Q: The target, an actinomycete hydroxyisourate hydrolase, is: MVLSVEVVDCSFGMAAADVGVVLTRQVGLRWRELASGRTGTDGRLAIWTEPTIDAGIYQLAVDLDGYYSILGAVPLHPRAVVEFRVADPDADLHLPLMVTSNSYLSYRGCG

The starting antibody Fv is: VH: EVQLVESGGGLVQPGGSLRLSCAASGFNIRDNHIHWVRQAPGKGLEWVAKINLLLSTTYYADSVKGRFTISADTSKNTAYLQMNSLRAEDTAVYYCSREFLTDRGDAFDYWGQGTLVTVSS VL: DIQMTQSPSSLSASVGDRVTITCRASQDIGDYLAWYQQKPGKAPKLLIYSADTLQSGVPSRFSGSRSGTDFTLTISSLQPEDFATYYCQQSSDNDGYTFGQGTKVEIK

Structure prediction before any mutation:
């Protein structure tokens, strides 16, 4: 399965490049990091590319402080954190994130 | 080829300050987690601090919280440990290390040679 | 904080002996335990992570195992280069890491 992320900076209408992203999975009361990376010049990252992933509850953490500091801004959200469920461990999942300095929006993309 | 080199250790009086450096080569710290671990003379290992440069987050052991600050300069590929309000019990060899992440836990796969900090009146 | 109780604090052994070192966690840490070797004046070296997985380049005479909250490092046939201090370390919490107090393995 491929879990992919896309970060779009809606303040400037452009892909958010070089944005740090961390994938964690819930294990009991704790969150355990599985993978990390940075978005490419197209704002995209395939953060999980193994054949399968465990079913469960996951989080993506996206570094908005890091991204906006380069642009000279202090974002309202230092990180965007998106909690989501993986029910079918073999099905691909695409998670676009639209950001501004004062907001973010997450949804399931058509992938 | 992966290398971590600590520097900045020395003798300091109680209540004093010192800044340690951890210069990395063979990998980019911006994509990694960097830790400080210390070892008092003749004693065991004690974790001190962590920086996650992918999320710009920091974590500290209770024994140093409020006194120590971990930071990094990614343009120099270098992490730092600012130590304030130093106490005799902070006397140790300070190592920096790189975190190796798995879905079943973390470990420290590369370590520097260490730098000695002595806090003595 | 999660405490790691390591035993014994030291042991004497001969080349070729089977050596066993134990760590007990104060609470359930799953498989999130690593073992390190440290020689005098040197930095620690990773041997085993995830309780039972050998780090690349580590000899197969080293093995790790878990039973509940008890973790064991075994050296099946001790070699001269294995005389060192060994540490376990838990990593079940991203903001709290704890080492055992160490086990010194000495030549008999």
């Amino acid at each position: 399965m491929v879990l992919s992320v896309e970060v779009v900076d809606c303040s400037f209408g452009m892909a958010a490049a070089d944005v740090g992203v961390v994938l964690t999975r819930q294990v009991g009361l704790r969150w355990r990091e599985l993978a990390s990376g940075r978005t490419g010049t197209d704002g995209r990252l395939a953060i999980w590319t193994e054949p399968t992933i465990d079913a469960g509850i996951y989080q993506l953490a996206v570094d908005l402080d890091g991204y906006y500091s380069i642009l000279g801004a202090v974002p309202l959200h230092p990180r965007a954190v998106v909690e989501f469920r993986v029910a079918d461990p073999d099905a691909d999942l695409h998670l676009p994130l639209m950001v501004t300095s004062n907001s973010y929006l997450s949804y399931r993309g058509c992938g | 080829e992966v290398q971590l080199v600590e520097s900045g250790g020395g003798l300091v009086q109680p209540g004093g300050s010192l800044r340690l450096s951890c210069a990395a080569s063979g990998f980019n710290i911006r994509d990694n987690h960097i830790h400080w671990v210390r070892q008092a003379p003749g004693k065991g290992l004690e974790w001190v601090a962590k920086i996650n440069l992918l999320l710009s987050t920091t974590y500290y052991a209770d024994s140093v919280k409020g006194r120590f600050t971990i930071s990094a300069d990614t343009s120099k590929n270098t992490a730092y440990l600012q130590m304030n309000s130093l106490r005799a019990e902070d006397t140790a060899v300070y190592y920096c290390s790189r975190e190796f992440l798995t879905d079943r836990g973390d470990a420290f796969d590369y370590w520097g040679q260490g730098t000695l900090v002595t806090v003595s009146s | 904080d999660i405490q790691m109780t390591q035993s014994p604090s030291s042991l004497s052994a001969s080349v070729g002996d089977r050596v066993t070192i134990t760590c007990r966690a104060s609470q359930d840490i799953g498989d999130y335990l690593a073992w390190y070797q440290q020689k005098p004046g040197k930095a620690p070296k990773l041997l085993i992570y995830s309780a039972d997985t050998l780090q690349s380049g580590v000899p197969s005479r080293f093995s790790g195992s878990r039973s509940g909250t008890d973790f064991t490092l075994t050296i099946s046939s001790l070699q001269p280069e294995d005389f060192a201090t060994y540490y376990c370390q838990q990593s079940s919490d991203n903001d709290g890491y704890t080492f055992g107090q160490g086990t010194k393995v000495e030549i008999k």

Where do they meet?

A: Mostly on target strands around V22, R30 to R38 and A61 to D63, plus R79. The heavy chain (HC) covers V22, E33 and R38, and the light chain (LC) meets R30 to R32. Residues without an HC or LC label are the target's, and numbering runs sequentially along each chain. Every structure and effect here is computed by a model that scores the interface, and none is measured.

Q: What does HC D103E with LC S92F/N94D do?

A: HC D103 grazes R25 and L34, LC S92 makes a backbone hydrogen bond with R30, and LC N94 bonds to the W31 backbone. The mutant scores above the starting design and becomes the current lead. HC E103 reaches W48, LC F92 rests against R30, and LC D94 forms a salt bridge with R32. Added packing and charge pairing could both help, but their shares are unknown.

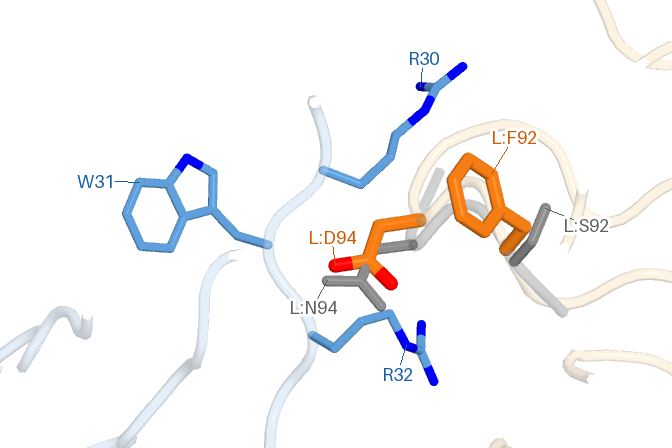
LC S92F/N94D beside target R30, W31 and R32, with old side chains gray, new ones orange and target residues blue. The close-ups each come from a single predicted structure, whose polar contacts are dashed; some don't hold up in repeat predictions, and the text doesn't count them.

Q: And HC D31K?

A: HC D31 forms a salt bridge with R38. Lysine is predicted to destabilize the complex greatly and is not kept. No reliable pose emerges, plausibly because an attractive charge pair becomes a repulsive one.

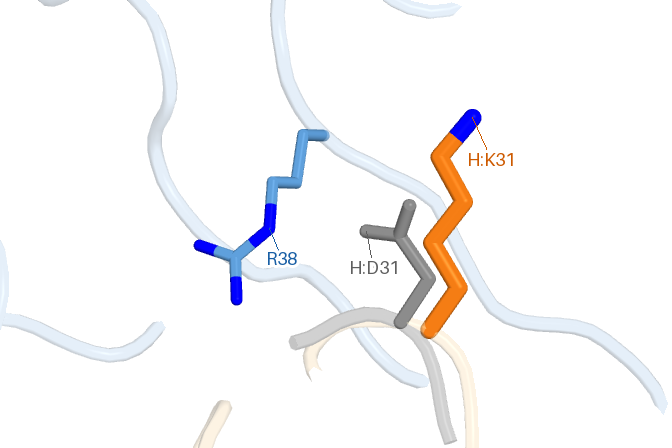
HC D31K, overlaid on the earlier design's pose, near target R38.

Q: What about HC D31M?

A: It replaces the same partner of R38 and also scores far below the current lead. The binder's placement is again uncertain. Methionine is neutral, so repulsion cannot be the whole story; R38 seems to need a polar partner here.

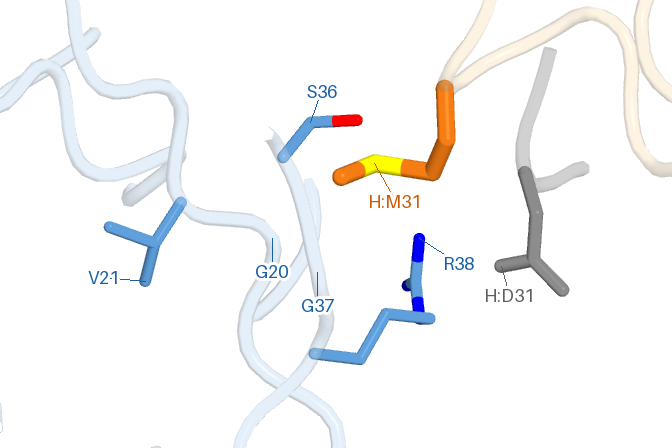
HC D31M with target G20, V21 and S36 to R38.

Q: How does HC L53S fare?

A: HC L53 makes a backbone hydrogen bond with R38. The mutant scores about level with the current lead, which stays. Serine keeps that bond, suggesting the leucine side chain adds little.

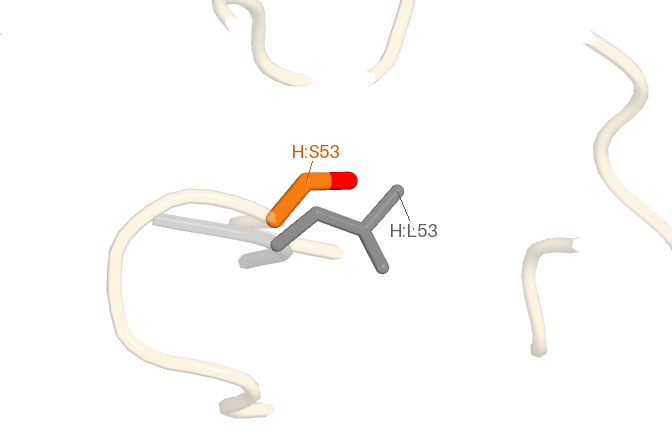
HC L53S, with no target residue near enough to draw.

Q: What happens with HC E103L?

A: HC E103 lies against W48. Leucine is predicted to destabilize the complex, so glutamate stays. HC L103 still touches W48, and HC L55 adds contact with D63. These contacts do not explain the drop, though losing a negative charge near R25 might.

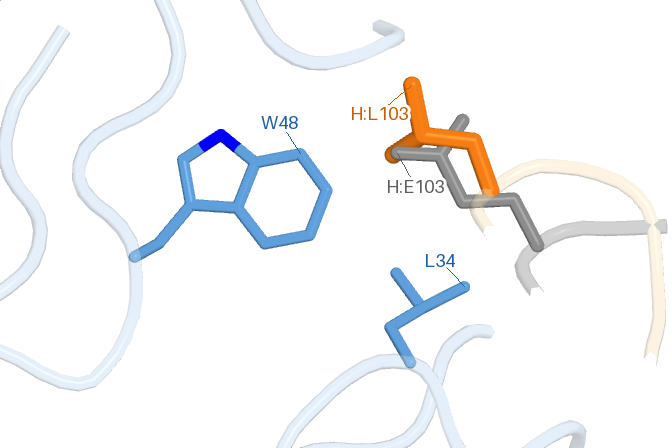
HC E103L beside target L34 and W48.

Q: And HC N52R with LC Q27K/D93E?

A: HC N52 brushes V22 and E33, LC Q27 brushes R30, and LC D93 lies against R30 in a salt bridge. The mutant falls far below the current lead, with no dependable pose. Extra positive charge may suit this arginine-rich surface poorly, but no single mutation can be blamed.

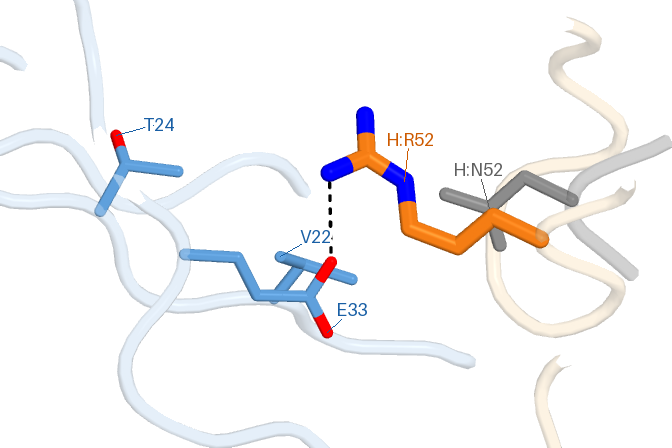
HC N52R near target V22, T24 and E33.

Q: What about HC L53Q/L55K with LC S91W?

A: HC L53 has its backbone bond with R38, HC L55 sits against V22, A61 and R79, and LC S91 skims R32. This set scores below the current lead and is dropped. HC Q53 loses the bond, and LC W91 finds no lasting contact. HC K55 still covers V22 and A61 and makes a backbone bond with R79, but brings a charge to a nonpolar patch. Any of these might carry the cost.

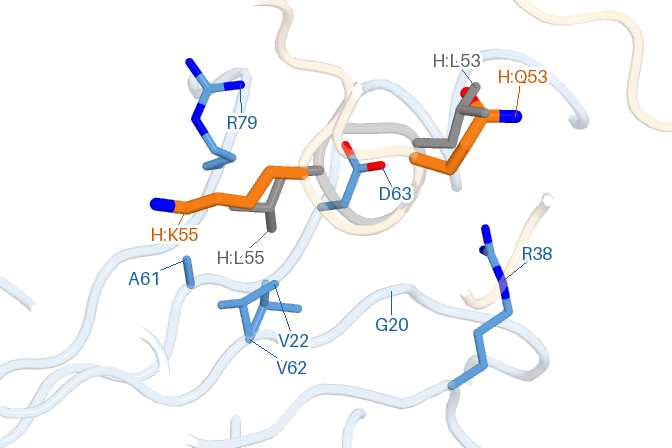
HC L53Q/L55K with target V22, R38, A61, D63 and R79.

Q: How about HC R30D with LC F92L/D93G?

A: HC R30 pairs with D18 and lies along R38, making a backbone bond despite their like charges. LC F92 and LC D93 both press on target R30, the aspartate forming a salt bridge. A large destabilization is predicted, and the lead is unchanged. The pose is unresolved, perhaps because charge pairing is removed on both chains at once.

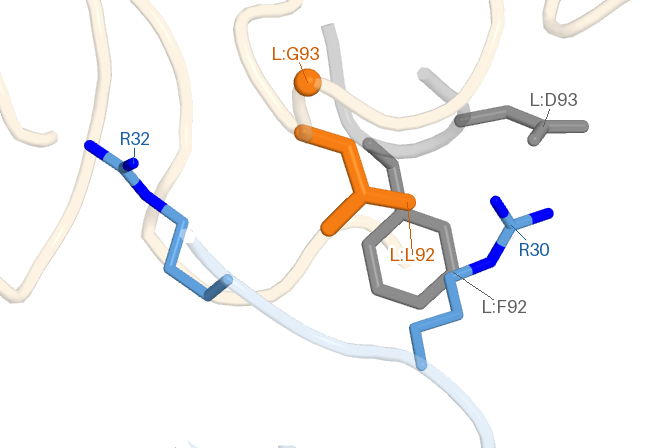
LC F92L/D93G near target R30 and R32.

Q: What does HC T57R/D106N with LC G30Y do?

A: HC T57 touches R79, HC D106 forms a salt bridge with R32, and LC G30 has no consistent contact. Together the mutations are predicted to stabilize the complex, and this mutant becomes the current lead. LC Y30 covers V27 and G28, HC N106 hydrogen-bonds to R32, and HC R57 lies against R79 despite the like charge. HC E103 also gains a backbone bond with R25, and LC F92 reaches R32. A ring filling empty space is an appealing explanation, but it is not tested alone.

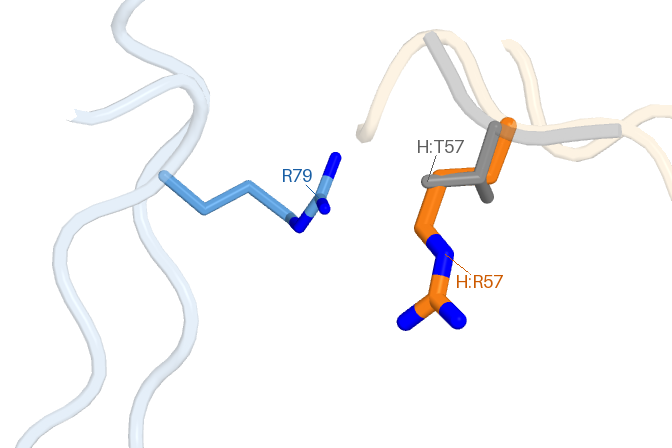
HC T57R beside target R79.

Q: And HC L54Q?

A: HC L54 lies across S36, G37 and R38. Glutamine scores far below the current lead and is discarded. It keeps those contacts and adds a hydrogen bond to R38, but the HC D31 salt bridge and HC R30 backbone bond with R38 disappear. The new amide probably disturbs a more valuable arrangement around that arginine.

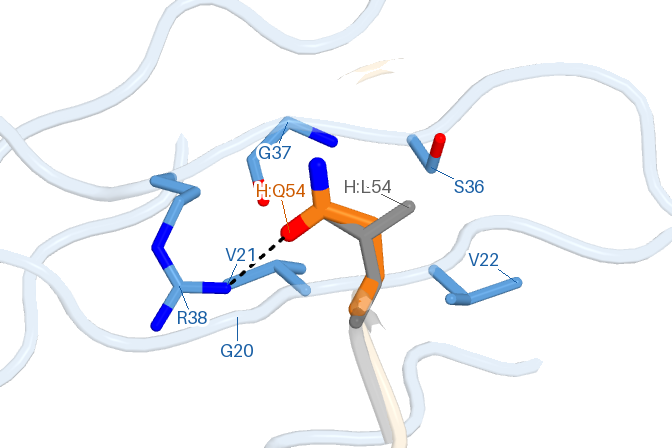
HC L54Q with target G20 to V22 and S36 to R38.

Q: What about HC D31N with LC Y30F/D94E?

A: HC D31 pairs with R38, LC Y30 covers V27 and G28, and LC D94 pairs with R32. Predicted stability is essentially unchanged, so the current lead stands. HC N31 hydrogen-bonds to R38, LC F30 covers the same residues, and LC E94 only grazes R32. Unlike lysine or methionine, asparagine can accept a hydrogen bond from arginine, which may be enough. The tyrosine hydroxyl looks dispensable, although gains and losses could be cancelling.

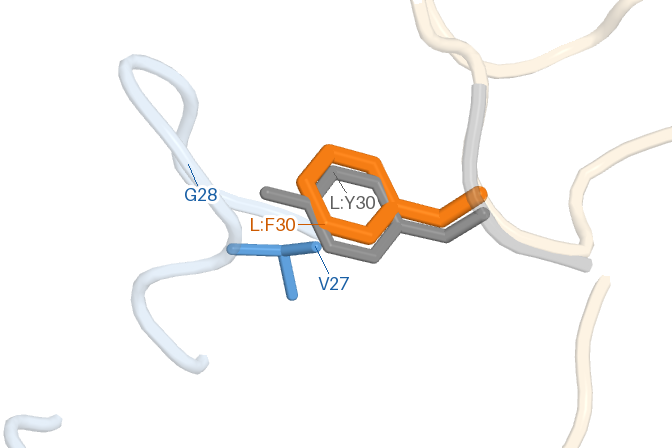
LC Y30F beside target V27 and G28.

Q: How does HC S56D/L101F with LC F92R fare?

A: HC S56 hydrogen-bonds to D63, HC L101 rests on E33, and LC F92 contacts V27, R30 and R32. The mutant scores far below the current lead and cannot be placed with confidence. Aspartate beside D63 and arginine among arginines could both repel, and the larger ring may crowd E33.

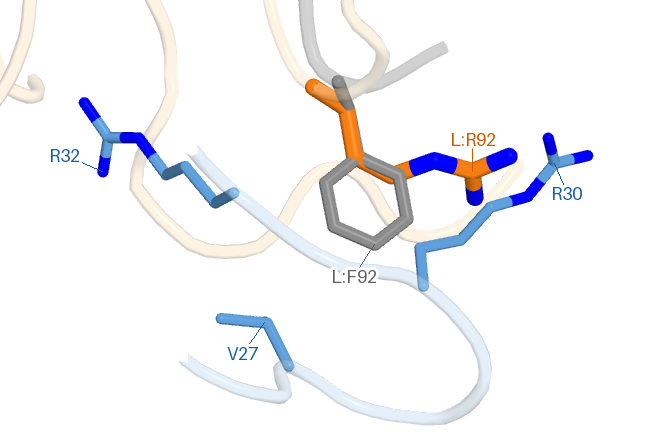
LC F92R near target V27, R30 and R32.

Q: And HC L55N?

A: HC L55 nestles against V22, A61 and R79. This mutation is predicted to destabilize the complex sharply, so leucine stays. Asparagine makes only glancing contact with V22 and D63. The patch appears to need a stretch of hydrocarbon, which leucine and the earlier lysine offer and a short amide lacks.

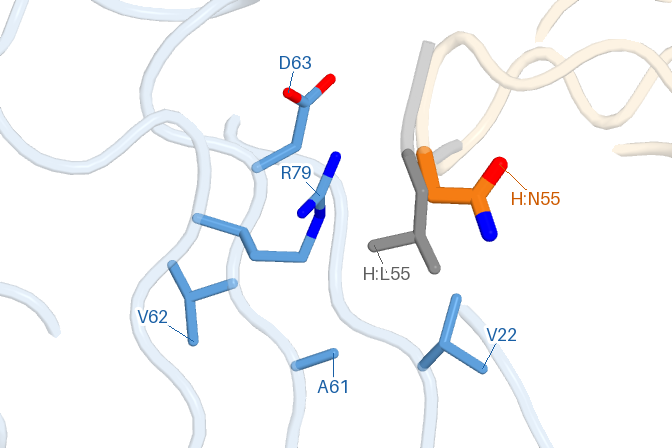
HC L55N with target V22, A61 to D63 and R79.

Q: What happens with HC H33F?

A: HC H33 touches E33 and hydrogen-bonds to it. Phenylalanine scores above the current lead and is carried forward. Its ring contacts both V22 and E33, while HC K50 gains a salt bridge with E33. HC L54 shifts from R38 toward G20, HC L101 reaches L34, and the bonds from HC S56 to D63 and HC N106 to R32 are lost. Covering V22 while lysine takes over the polar role at E33 seems to outweigh those losses.

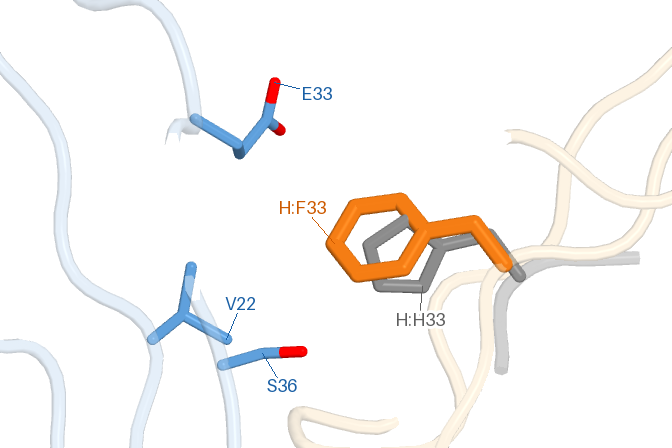
HC H33F beside target V22, E33 and S36.

Q: What about HC D31N/E103I with LC Y30R?

A: HC D31 pairs with R38, and LC Y30 covers V27 and G28. HC E103 now makes a salt bridge and backbone bond with R25, touches W48, and bonds to the backbone of the like-charged D54. The mutant lands far below the current lead, without a trustworthy pose. Since HC D31N was tolerated in another combination, suspicion falls more on losing the glutamate or the ring.

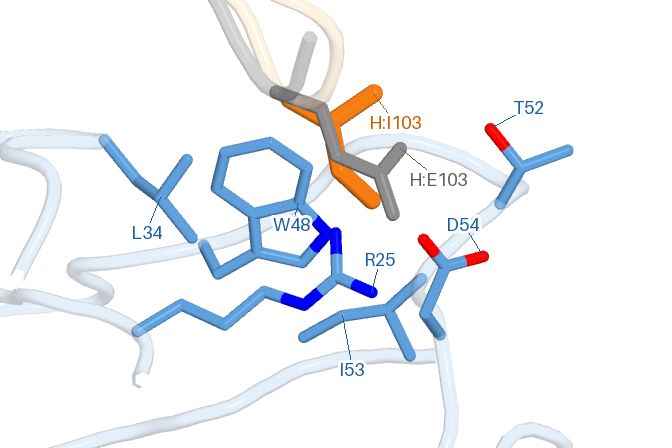
HC E103I with target R25, L34, W48 and T52 to D54.

Q: And HC F33Y with LC S91N/D94N?

A: HC F33 contacts V22 and E33, LC S91 makes a backbone bond with R32, and LC D94 pairs with R32 while sitting near E33. The set is predicted to destabilize the complex and is not kept. HC Y33 hydrogen-bonds to E33 but leaves V22, LC N91 only skims R32, and LC N94 bonds to R32 and the W31 backbone. Hydrogen bonds appear elsewhere too, but HC E103 loses its R25 salt bridge. The new bonds apparently do not repay the lost packing and charge pairs.

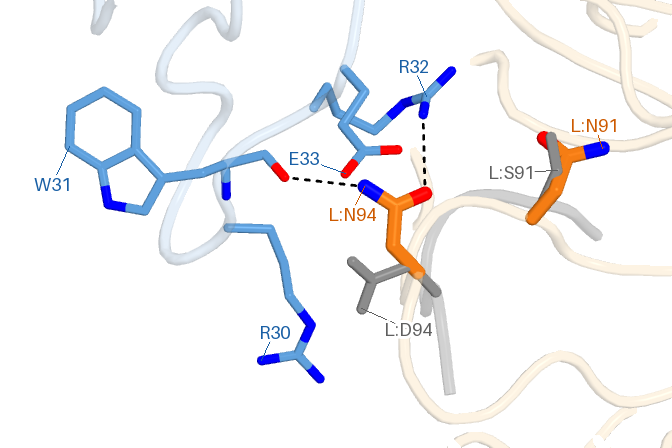
LC S91N/D94N beside target R30 to E33.

Q: What does HC R30F/T102S with LC Y32R do?

A: HC R30 engages D18 and R38, HC T102 brushes E33 and L34, and LC Y32 lies against R32. The mutant scores far below the current lead and yields no firm pose. Losing the D18 salt bridge and setting an arginine against R32 are both plausible causes.

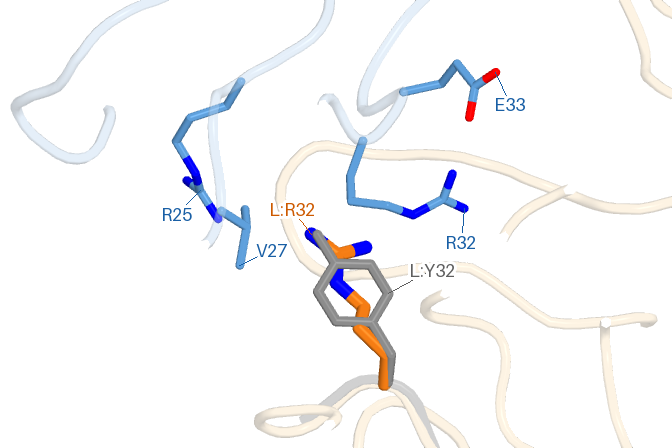
LC Y32R, overlaid on the earlier design's pose, near target R25, V27, R32 and E33.

Q: Which design is best overall?

A: The one carrying HC H33F/T57R/D103E/D106N and LC G30Y/S92F/N94D. It scores far above the start, with a confidently predicted interface.

Its sequence is: VH: EVQLVESGGGLVQPGGSLRLSCAASGFNIRDNFIHWVRQAPGKGLEWVAKINLLLSRTYYADSVKGRFTISADTSKNTAYLQMNSLRAEDTAVYYCSREFLTERGNAFDYWGQGTLVTVSS VL: DIQMTQSPSSLSASVGDRVTITCRASQDIYDYLAWYQQKPGKAPKLLIYSADTLQSGVPSRFSGSRSGTDFTLTISSLQPEDFATYYCQQSFDDDGYTFGQGTKVEIK

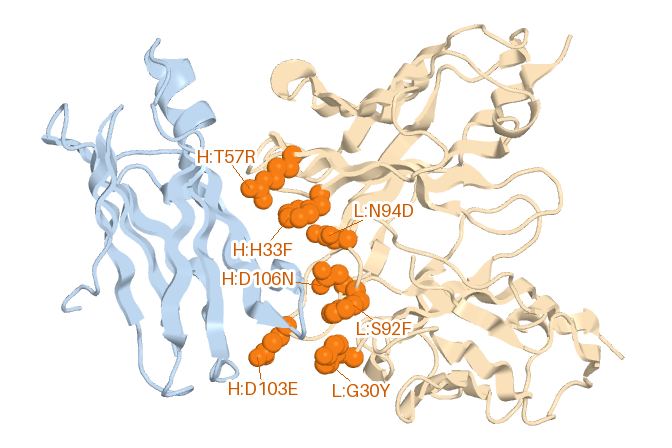
The final complex, with the target pale blue, the binder pale orange and side chains that differ from the start as orange spheres.

Q: What does this target want from a binder?

A: The predictions favor acidic partners for its arginines: HC E103 at R25, LC D93 at R30, LC D94 at R32 and HC D31 at R38, where asparagine may also serve. Basic HC R30 and HC K50 complement D18 and E33.

They also favor nonpolar cover: phenylalanine at HC 33 and leucine at HC 55 over V22, and leucine at HC 54 over S36 and G37. Rings at LC 30 and LC 92 fit near V27, though their support comes only from combined mutations. HC 53 accepts serine as readily as leucine.

The predictions argue against lysine or methionine at HC 31, amides at HC 54 and HC 55, and aliphatic side chains at HC 103. Positive charge facing the target's arginines is usually a risk, with HC R57 a tolerated exception, and an extra hydrogen bond is a poor trade when it displaces packing or a salt bridge.